# Nanobody design against an HTH gntR-type domain-containing protein

The target, from Eubacteriales: MNIILDTESNISIYEQIVKSIKNSIIQEEIMPGDLLPSIRSLARDLQISVITTKRAYEELEKEGLIYSVQGKGFYVKEPNRQKLREEQLKDFENNFESLINEGKKLELTLEDMQDILKTLYEGR

The starting nanobody, numbered sequentially like the target: QVQLQESGGGSVQAGGSLKLSCAASGRTISDLAMGWFRQAPGQDREFVATIFVGGRTFYADSVKGRFTISRDNAKNTGYLQMNSLKPEDTAVYYCAASLLDNISDPSYWEYWGQGTQVTVSS

Computed backbone of the complex, before any changes:
Amino acid sequence: MNIILDTESNISIYEQIVKSIKNSIIQEEIMPGDLLPSIRSLARDLQISVITTKRAYEELEKEGLIYSVQGKGFYVKEPNRQKLREEQLKDFENNFESLINEGKKLELTLEDMQDILKTLYEGR
Amino acid sequence: QVQLQESGGGSVQAGGSLKLSCAASGRTISDLAMGWFRQAPGQDREFVATIFVGGRTFYADSVKGRFTISRDNAKNTGYLQMNSLKPEDTAVYYCAASLLDNISDPSYWEYWGQGTQVTVSS
Repeated sequence: MNIILDTESNISIYEQIVKSIKNSIIQEEIMPGDLLPSIRSLARDLQISVITTKRAYEELEKEGLIYSVQGKGFYVKEPNRQKLREEQLKDFENNFESLINEGKKLELTLEDMQDILKTLYEGR
Repeated sequence: QVQLQESGGGSVQAGGSLKLSCAASGRTISDLAMGWFRQAPGQDREFVATIFVGGRTFYADSVKGRFTISRDNAKNTGYLQMNSLKPEDTAVYYCAASLLDNISDPSYWEYWGQGTQVTVSS
């Protein structure tokens, strides 16, 4: 599980951690029942505060993606994969809408955007 | 409650250097992320640099390689070393602090200083 913090993101540090761990669960890089790093260990490894890391784990627990076991730490919970996929598609659509609006400000037409999308999707 | 006071601003010729200080009181900075922002007249407040509690640093692209953020926990003071200054760096510089680690969005920062003027003439 690798967490990369994006300095250009509008998303707070703890939210970036939440998204990264959520993606790791979705992509099966970490599995239900796996033990996550302790709050202190993750904070040390990312060189961030314990408070920031704790906030991220609290958010993941609130979303039902991890659970705490007293004396043991935090474990990955069996996710509702349909709900997670629906949430990811919604996030993708919101990001896509933002890019479309930027393209409209550059006066790109629908046809222009379709050509760009095809080129990028096909790996050229 | 944290009070922040900037110092070290002033006027300098292009290519020159300044070092800003941010003295904190009311709380030790060892528990805080610290950041620097700047605001030119008629502009929004712009991110410059941040240093996290754990020591990790981030810089705006416009200042990378020229500015260095640091801290001295024993003196309860943060610093911004500004080298190779340009007229575009002219602004009021604000020190900020927060319990949560933050980067570019000013709304996530809890404590702010009053600002110190930096003027770079060509």

All structures and binding effects here are computed predictions, not measurements.

## F52I + L100Y + D101E + Y108L

The starting design is the first template, meaning the best design so far. Its Phe52 packs against target Ile13 and Ile48, Leu100 against Ile51 and Thr52, and Tyr108 against Ser12, while Asp101 hydrogen-bonds to Ser49 and Thr52. How do these edits affect predicted binding?

Unfavourably, so the template stays. The variant cannot be placed reliably on the target, and no single edit can be blamed.

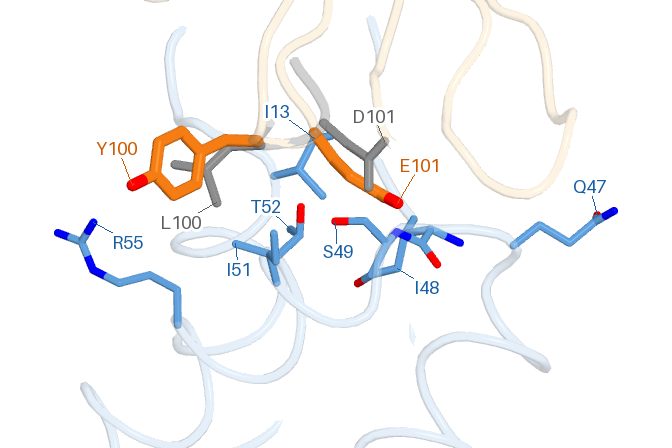
D101E and L100Y, overlaid on the template's pose near target Ser49, Ile51 and Thr52, with old side chains gray, new ones orange and target residues blue. The close-ups each come from a single predicted structure, whose polar contacts are dashed; only those that persist from model to model count as bonds in the text.

## N102A + S104A + D105N + Y108H

In CDR3, Asn102 grazes target Ile13, Ser104 grazes Thr7 and Ser9, Asp105 has no steady partner, and Tyr108 rests on Ser12. Is the edited binder expected to bind better or worse?

Better, and it becomes the template. His108 keeps the Ser12 contact and hydrogen-bonds to the backbone of target Asn10, which Asn105 now brushes. The alanines touch the target only lightly. The new bond may help, but the edits' contributions cannot be separated.

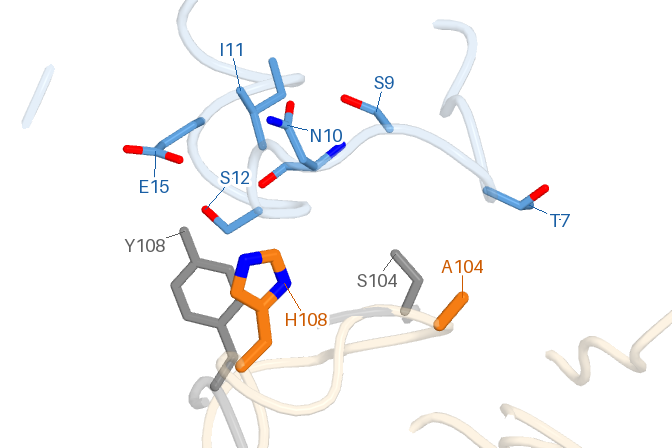
Y108H and S104A beside target Thr7, Ser9, Asn10 and Ser12.

## I103G

The binder's Ile103 packs against target Thr7 and Ile13. Does glycine here gain or lose predicted affinity?

It gains, and the edit is kept. Gly103 only skims Thr7, but the binder's Phe52 now packs on that residue and Ala104 forms a backbone-to-backbone hydrogen bond with it. Removing the side chain probably lets the target's loop settle closer.

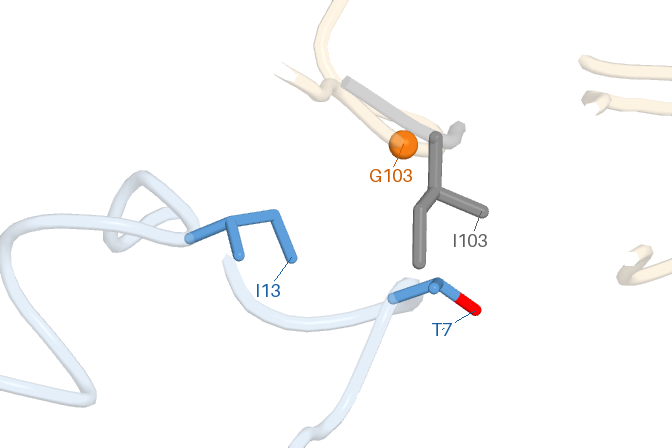
I103G beside target Thr7 and Ile13.

## L100Y

The template's Leu100 lies against Tyr14, Ile51, Thr52 and Arg55 on the target's helices. Is tyrosine bad news for modelled binding?

Yes, binding suffers and leucine stays. Tyr100 retains Ile51 and Arg55 but loses Tyr14 and Thr52. Elsewhere, the binder gains contacts with target Asn10, while its Phe52 leaves Thr7. A flat ring seems to fit this patch less well than a branched aliphatic chain.

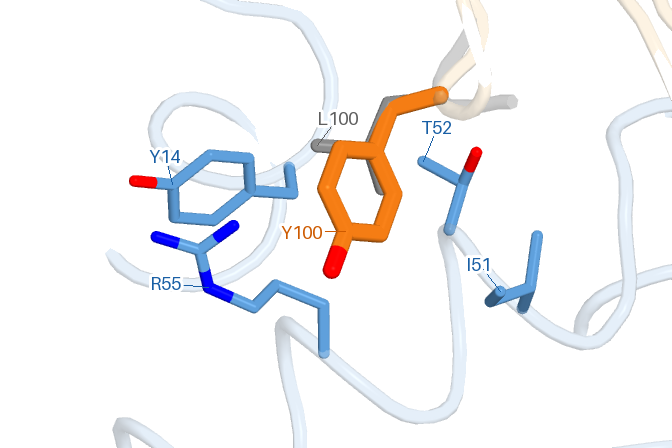
L100Y beside target Tyr14, Ile51, Thr52 and Arg55.

## S98A + A102S + G103I + A104S

In CDR3, Ser98 has no steady partner, Ala102 brushes target Ile13, Gly103 brushes Thr7, and Ala104 bonds to Thr7's backbone and packs on Glu8. What is the predicted effect of these edits?

Strongly unfavourable, so none is kept. Ile103 regains Thr7 and Ile13, but position 104 loses its backbone bond and the binder's Phe52 leaves Thr7. This reverses the changes seen with I103G, suggesting that bulk at 103 is part of the problem.

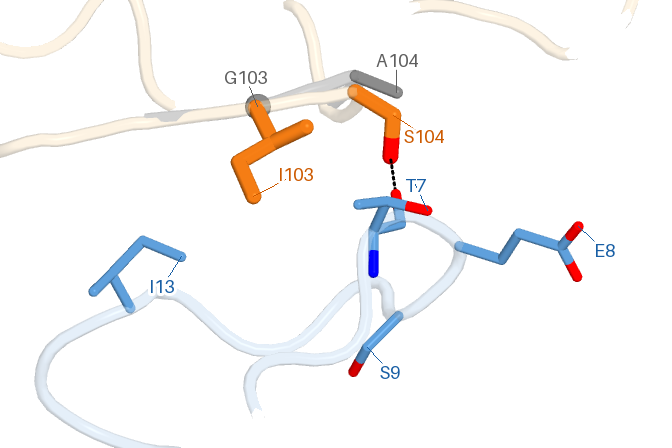
A104S and G103I near target Thr7, Glu8, Ser9 and Ile13.

## F58L + A102T + G103N + A104M

Phe58 in CDR2 packs on target Thr7, which Gly103 skims. Ala102 grazes Ile13, and Ala104 holds Thr7 and Glu8. Should this design bind better or worse?

Much worse, the prediction says, and the template stands. Leu58, Thr102 and Met104 preserve the old contacts, and Asn103 adds hydrogen bonds to the backbones of target Ser9 and Ile11. The binder's Asp101 loses its packing on Ile13, but the contacts do not explain so large a drop.

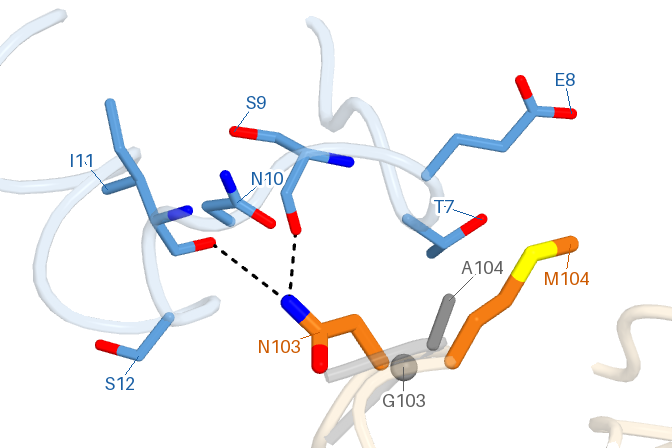
G103N and A104M along the target's stretch from Thr7 to Ser12.

## D101N

The binder's Asp101 packs on target Ile13 and Ile48 and hydrogen-bonds to Ser49 and Thr52, through side chain and backbone. Does asparagine gain or lose affinity?

It is predicted to lose a great deal, with no trustworthy pose, so aspartate stays. Asparagine is similar in size but removes the charge and swaps an acceptor oxygen for a donor group. The backbone and hydroxyl donors around Ser49 and Thr52 probably need the full carboxylate.

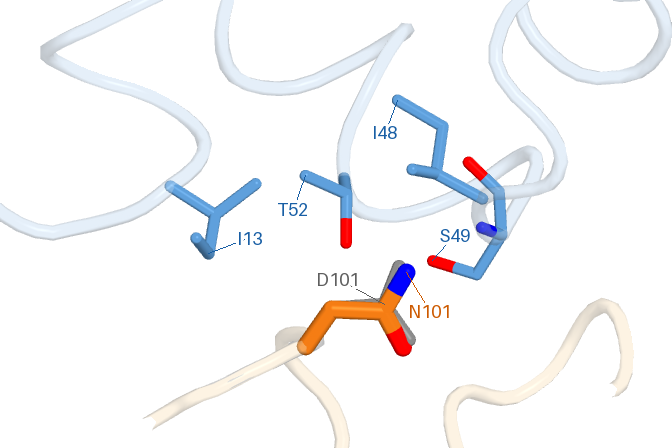
D101N, overlaid on the template's pose, among target Ile13, Ile48, Ser49 and Thr52.

## F58G

The binder's Phe58 rests on target Thr7. Is removing its ring bad news?

No, predicted binding rises, and this becomes the template. Gly58 hardly contacts Thr7, but the binder's Thr50 now packs there. Its Arg56 also gains packing on target Leu5 and a backbone-to-backbone hydrogen bond with Gln47. The ring may have been holding CDR2 away from the target.

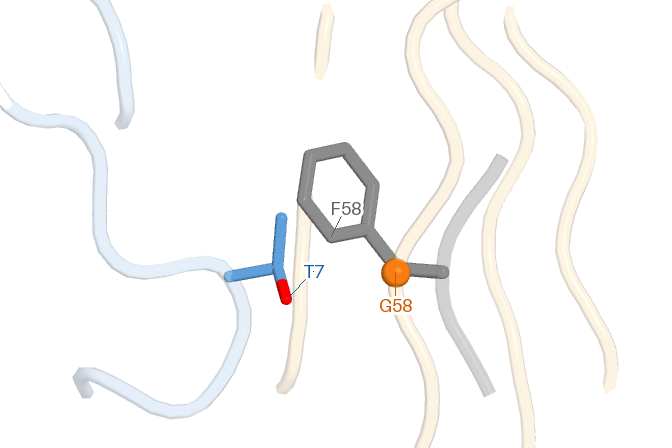
F58G beside target Thr7.

## T50Y

Thr50 in CDR2 now sits against target Thr7. How does tyrosine affect computed binding?

Unfavourably, so threonine stays. Tyr50 packs on Thr7 and hydrogen-bonds to it, and the binder gains bonds to Asn10. However, framework Asp61 loses its backbone hydrogen bond to target Glu8, along with a like-charge approach, and Asp101 leaves Ile13. The larger ring plausibly displaces the target's loop.

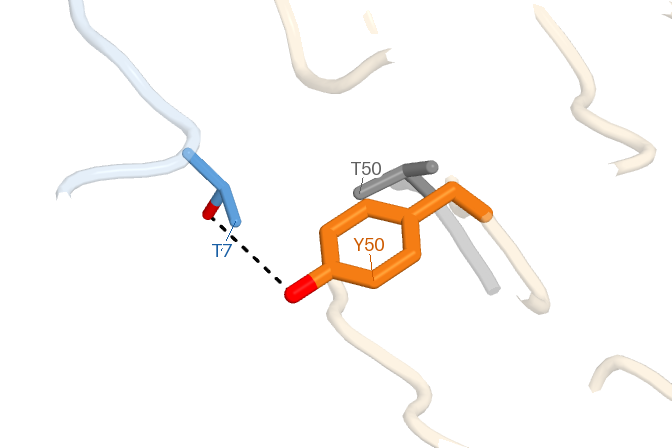
T50Y beside target Thr7.

## G103S

The binder's Gly103 makes only glancing contact with target Thr7. Is binding expected to be better or worse with serine?

Much worse, and glycine stays. Ser103 packs on Thr7 and hydrogen-bonds to the backbones of Thr7 and Ser9, while the binder's Leu100 loses target Thr52. Even a small side chain seems costly here, perhaps because CDR3 needs glycine's clearance or backbone freedom.

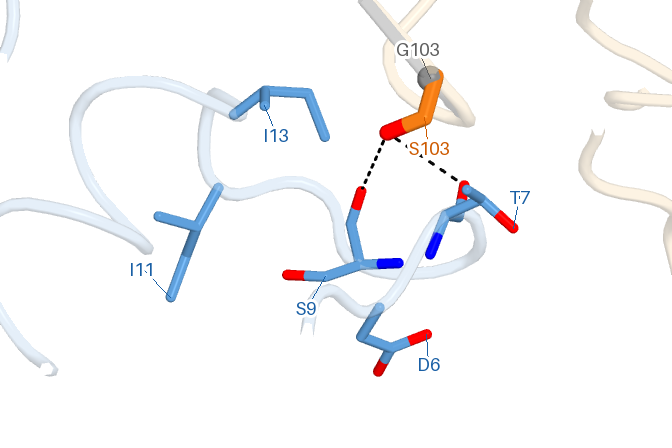
G103S near target Thr7, Ser9 and Ile11.

## Y59F + L100Y + D101T + A104V

The binder's Tyr59 grazes target Thr7 and Glu8, where Ala104 binds more closely. Leu100 covers Tyr14, Ile51 and Thr52, and Asp101 bonds to Ser49 and Thr52. Does this variant gain or lose predicted affinity?

It loses heavily, yields no dependable pose and is dropped. Losing the carboxylate is a likely contributor, given D101N, and L100Y was unfavourable alone. The other edits cannot be judged separately.

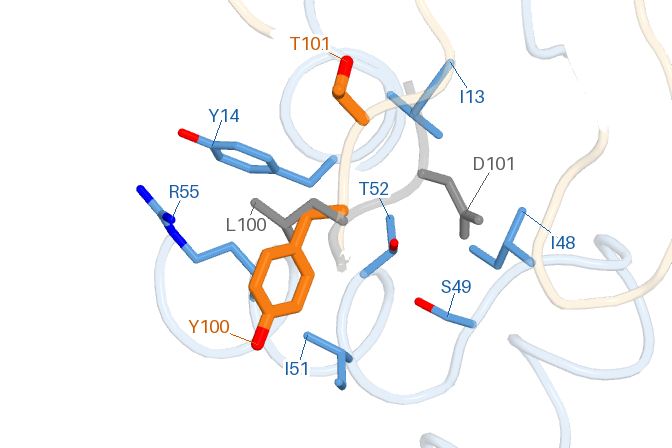
D101T and L100Y, overlaid on the template's pose, near target Tyr14, Ser49, Ile51 and Thr52.

## G58F + G103I + N105P + E110D

The binder's Gly58 and Gly103 skim target Thr7, Asn105 packs on Asn10 and bonds to its backbone, and Glu110 has no steady partner. Are these edits bad news?

Yes, predicted binding falls sharply, and the template is retained. Phe58 and Ile103 pack on Thr7 again, while the binder's Thr50 and Phe52 lose it and Arg56 loses Leu5. Pro105 lacks the Asn10 bond, although His108 gains one. The restored bulk probably undoes the closer fit.

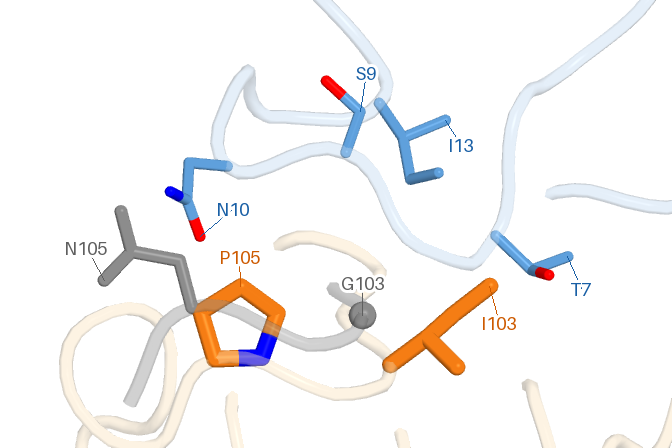
N105P and G103I near target Thr7, Ser9, Asn10 and Ile13.

## G55N

Gly55 in CDR2 just brushes target Gln47. What effect does asparagine have on modelled binding?

Essentially none, and the template keeps glycine. Asn55 brushes Gln47 just as lightly, suggesting a position at the rim with room to spare.

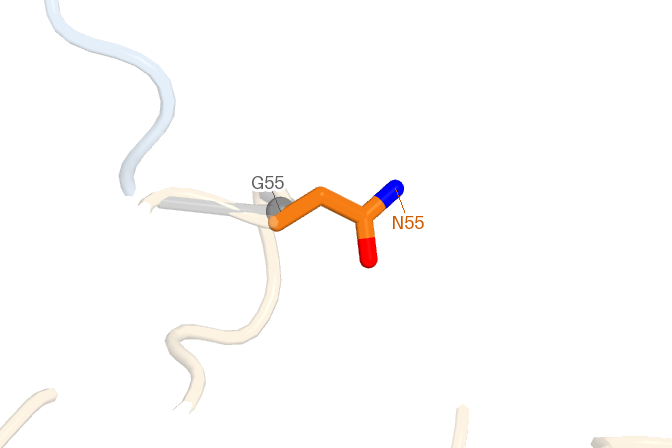
G55N, with no target residue close enough to be drawn.

## L32Y + A102D + G103H + P106T

Leu32 in CDR1 and Pro106 in CDR3 have no steady partners, while Ala102 and Gly103 graze target Ile13 and Thr7, respectively. Should these edits make predicted binding better or worse?

Far worse, and they are discarded. His103 packs on target Thr7, Ser9 and Ser12 and bonds to the Ser9 and Ile11 backbones, and the binder's Lys64 gains a salt bridge with Glu8. But Thr50 and Ala104 lose their hold on target Thr7, and Asp101 leaves Ile13. Crowding at 103 is plausible, though not isolated here.

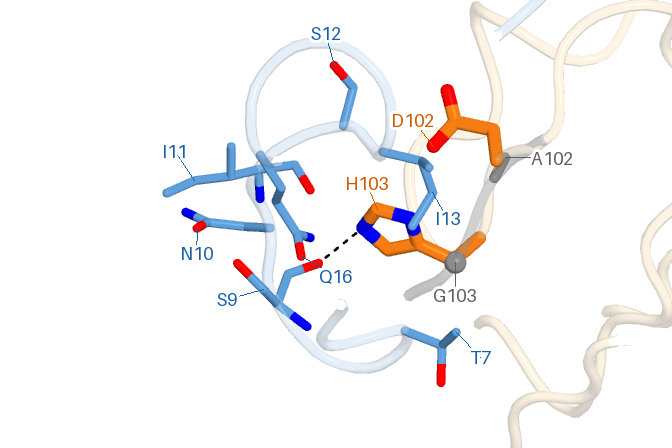
G103H and A102D near target Thr7, Ser9, Ser12 and Ile13.

## F52L + V53I + G54L + H108G

The binder's Phe52 packs on target Thr7, Ile13 and Ile48, Val53 on Ser49, and His108 on Ser12, while Gly54 skims Gln47 through Ser49. Is affinity expected to rise or fall?

It is predicted to fall steeply, with no credible pose, so the template stays. Lost aromatic packing or crowding at 54 could contribute, but neither is tested alone.

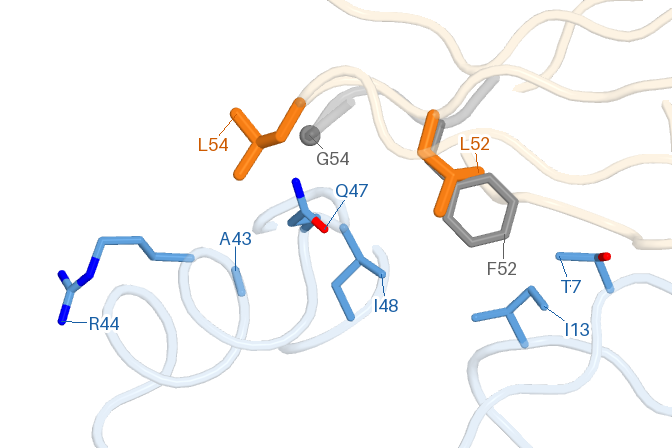
F52L and G54L, overlaid on the template's pose, near target Ile13, Gln47 and Ile48.

## L100H

The binder's Leu100 covers target Tyr14, Ile51 and Thr52. Is histidine bad news here?

Yes, computed binding weakens, and leucine stays. His100 keeps only Ile51, and neighbouring Asp101 loses its packing on Thr52. As with tyrosine, a flat, more polar ring appears to suit this patch poorly.

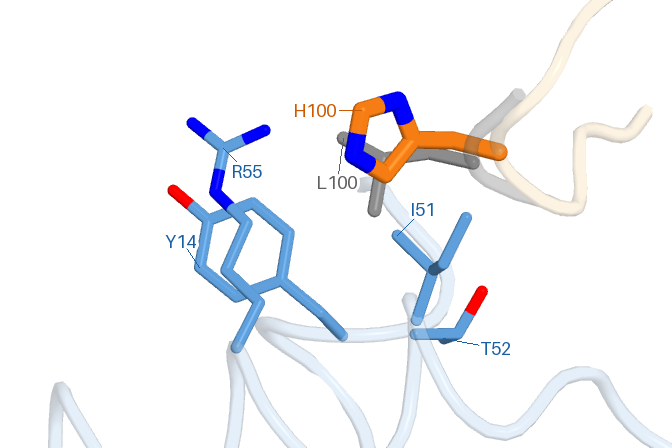
L100H beside target Tyr14, Ile51, Thr52 and Arg55.

## The final design

The best design carries F58G + N102A + I103G + S104A + D105N + Y108H. It has a confidently modelled interface and is predicted to bind far better than the start.

Its sequence: QVQLQESGGGSVQAGGSLKLSCAASGRTISDLAMGWFRQAPGQDREFVATIFVGGRTGYADSVKGRFTISRDNAKNTGYLQMNSLKPEDTAVYYCAASLLDAGANPSHWEYWGQGTQVTVSS

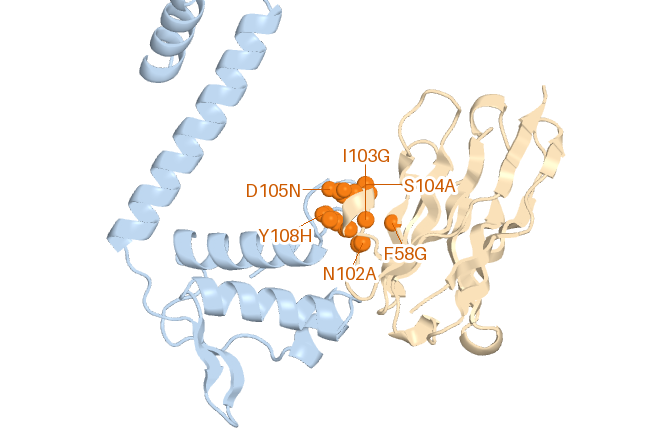
The final complex, with the target pale blue, the binder pale orange and side chains that differ from the start as orange spheres.

## What this target wants from a binder

The predictions favour aspartate at binder position 101, bonded to target Ser49 and Thr52, and leucine rather than a ring at 100, against Tyr14, Ile51 and Thr52. In CDR2, Phe52 covers target Thr7, Ile13 and Ile48, Val53 meets Ser49, and Arg56 bonds to the Leu46 and Gln47 backbones, though none of these is tested alone.

Around target Thr7, the predictions favour clearance: glycine at binder positions 58 and 103, and threonine over tyrosine at 50. This apparently lets Ala104 pair with the target's backbone, while Asn105 and His108 meet target Asn10 and Ser12.

They disfavour losing the carboxylate at 101 and adding bulk beside Thr7. Even a side chain that makes new hydrogen bonds there can lower predicted affinity.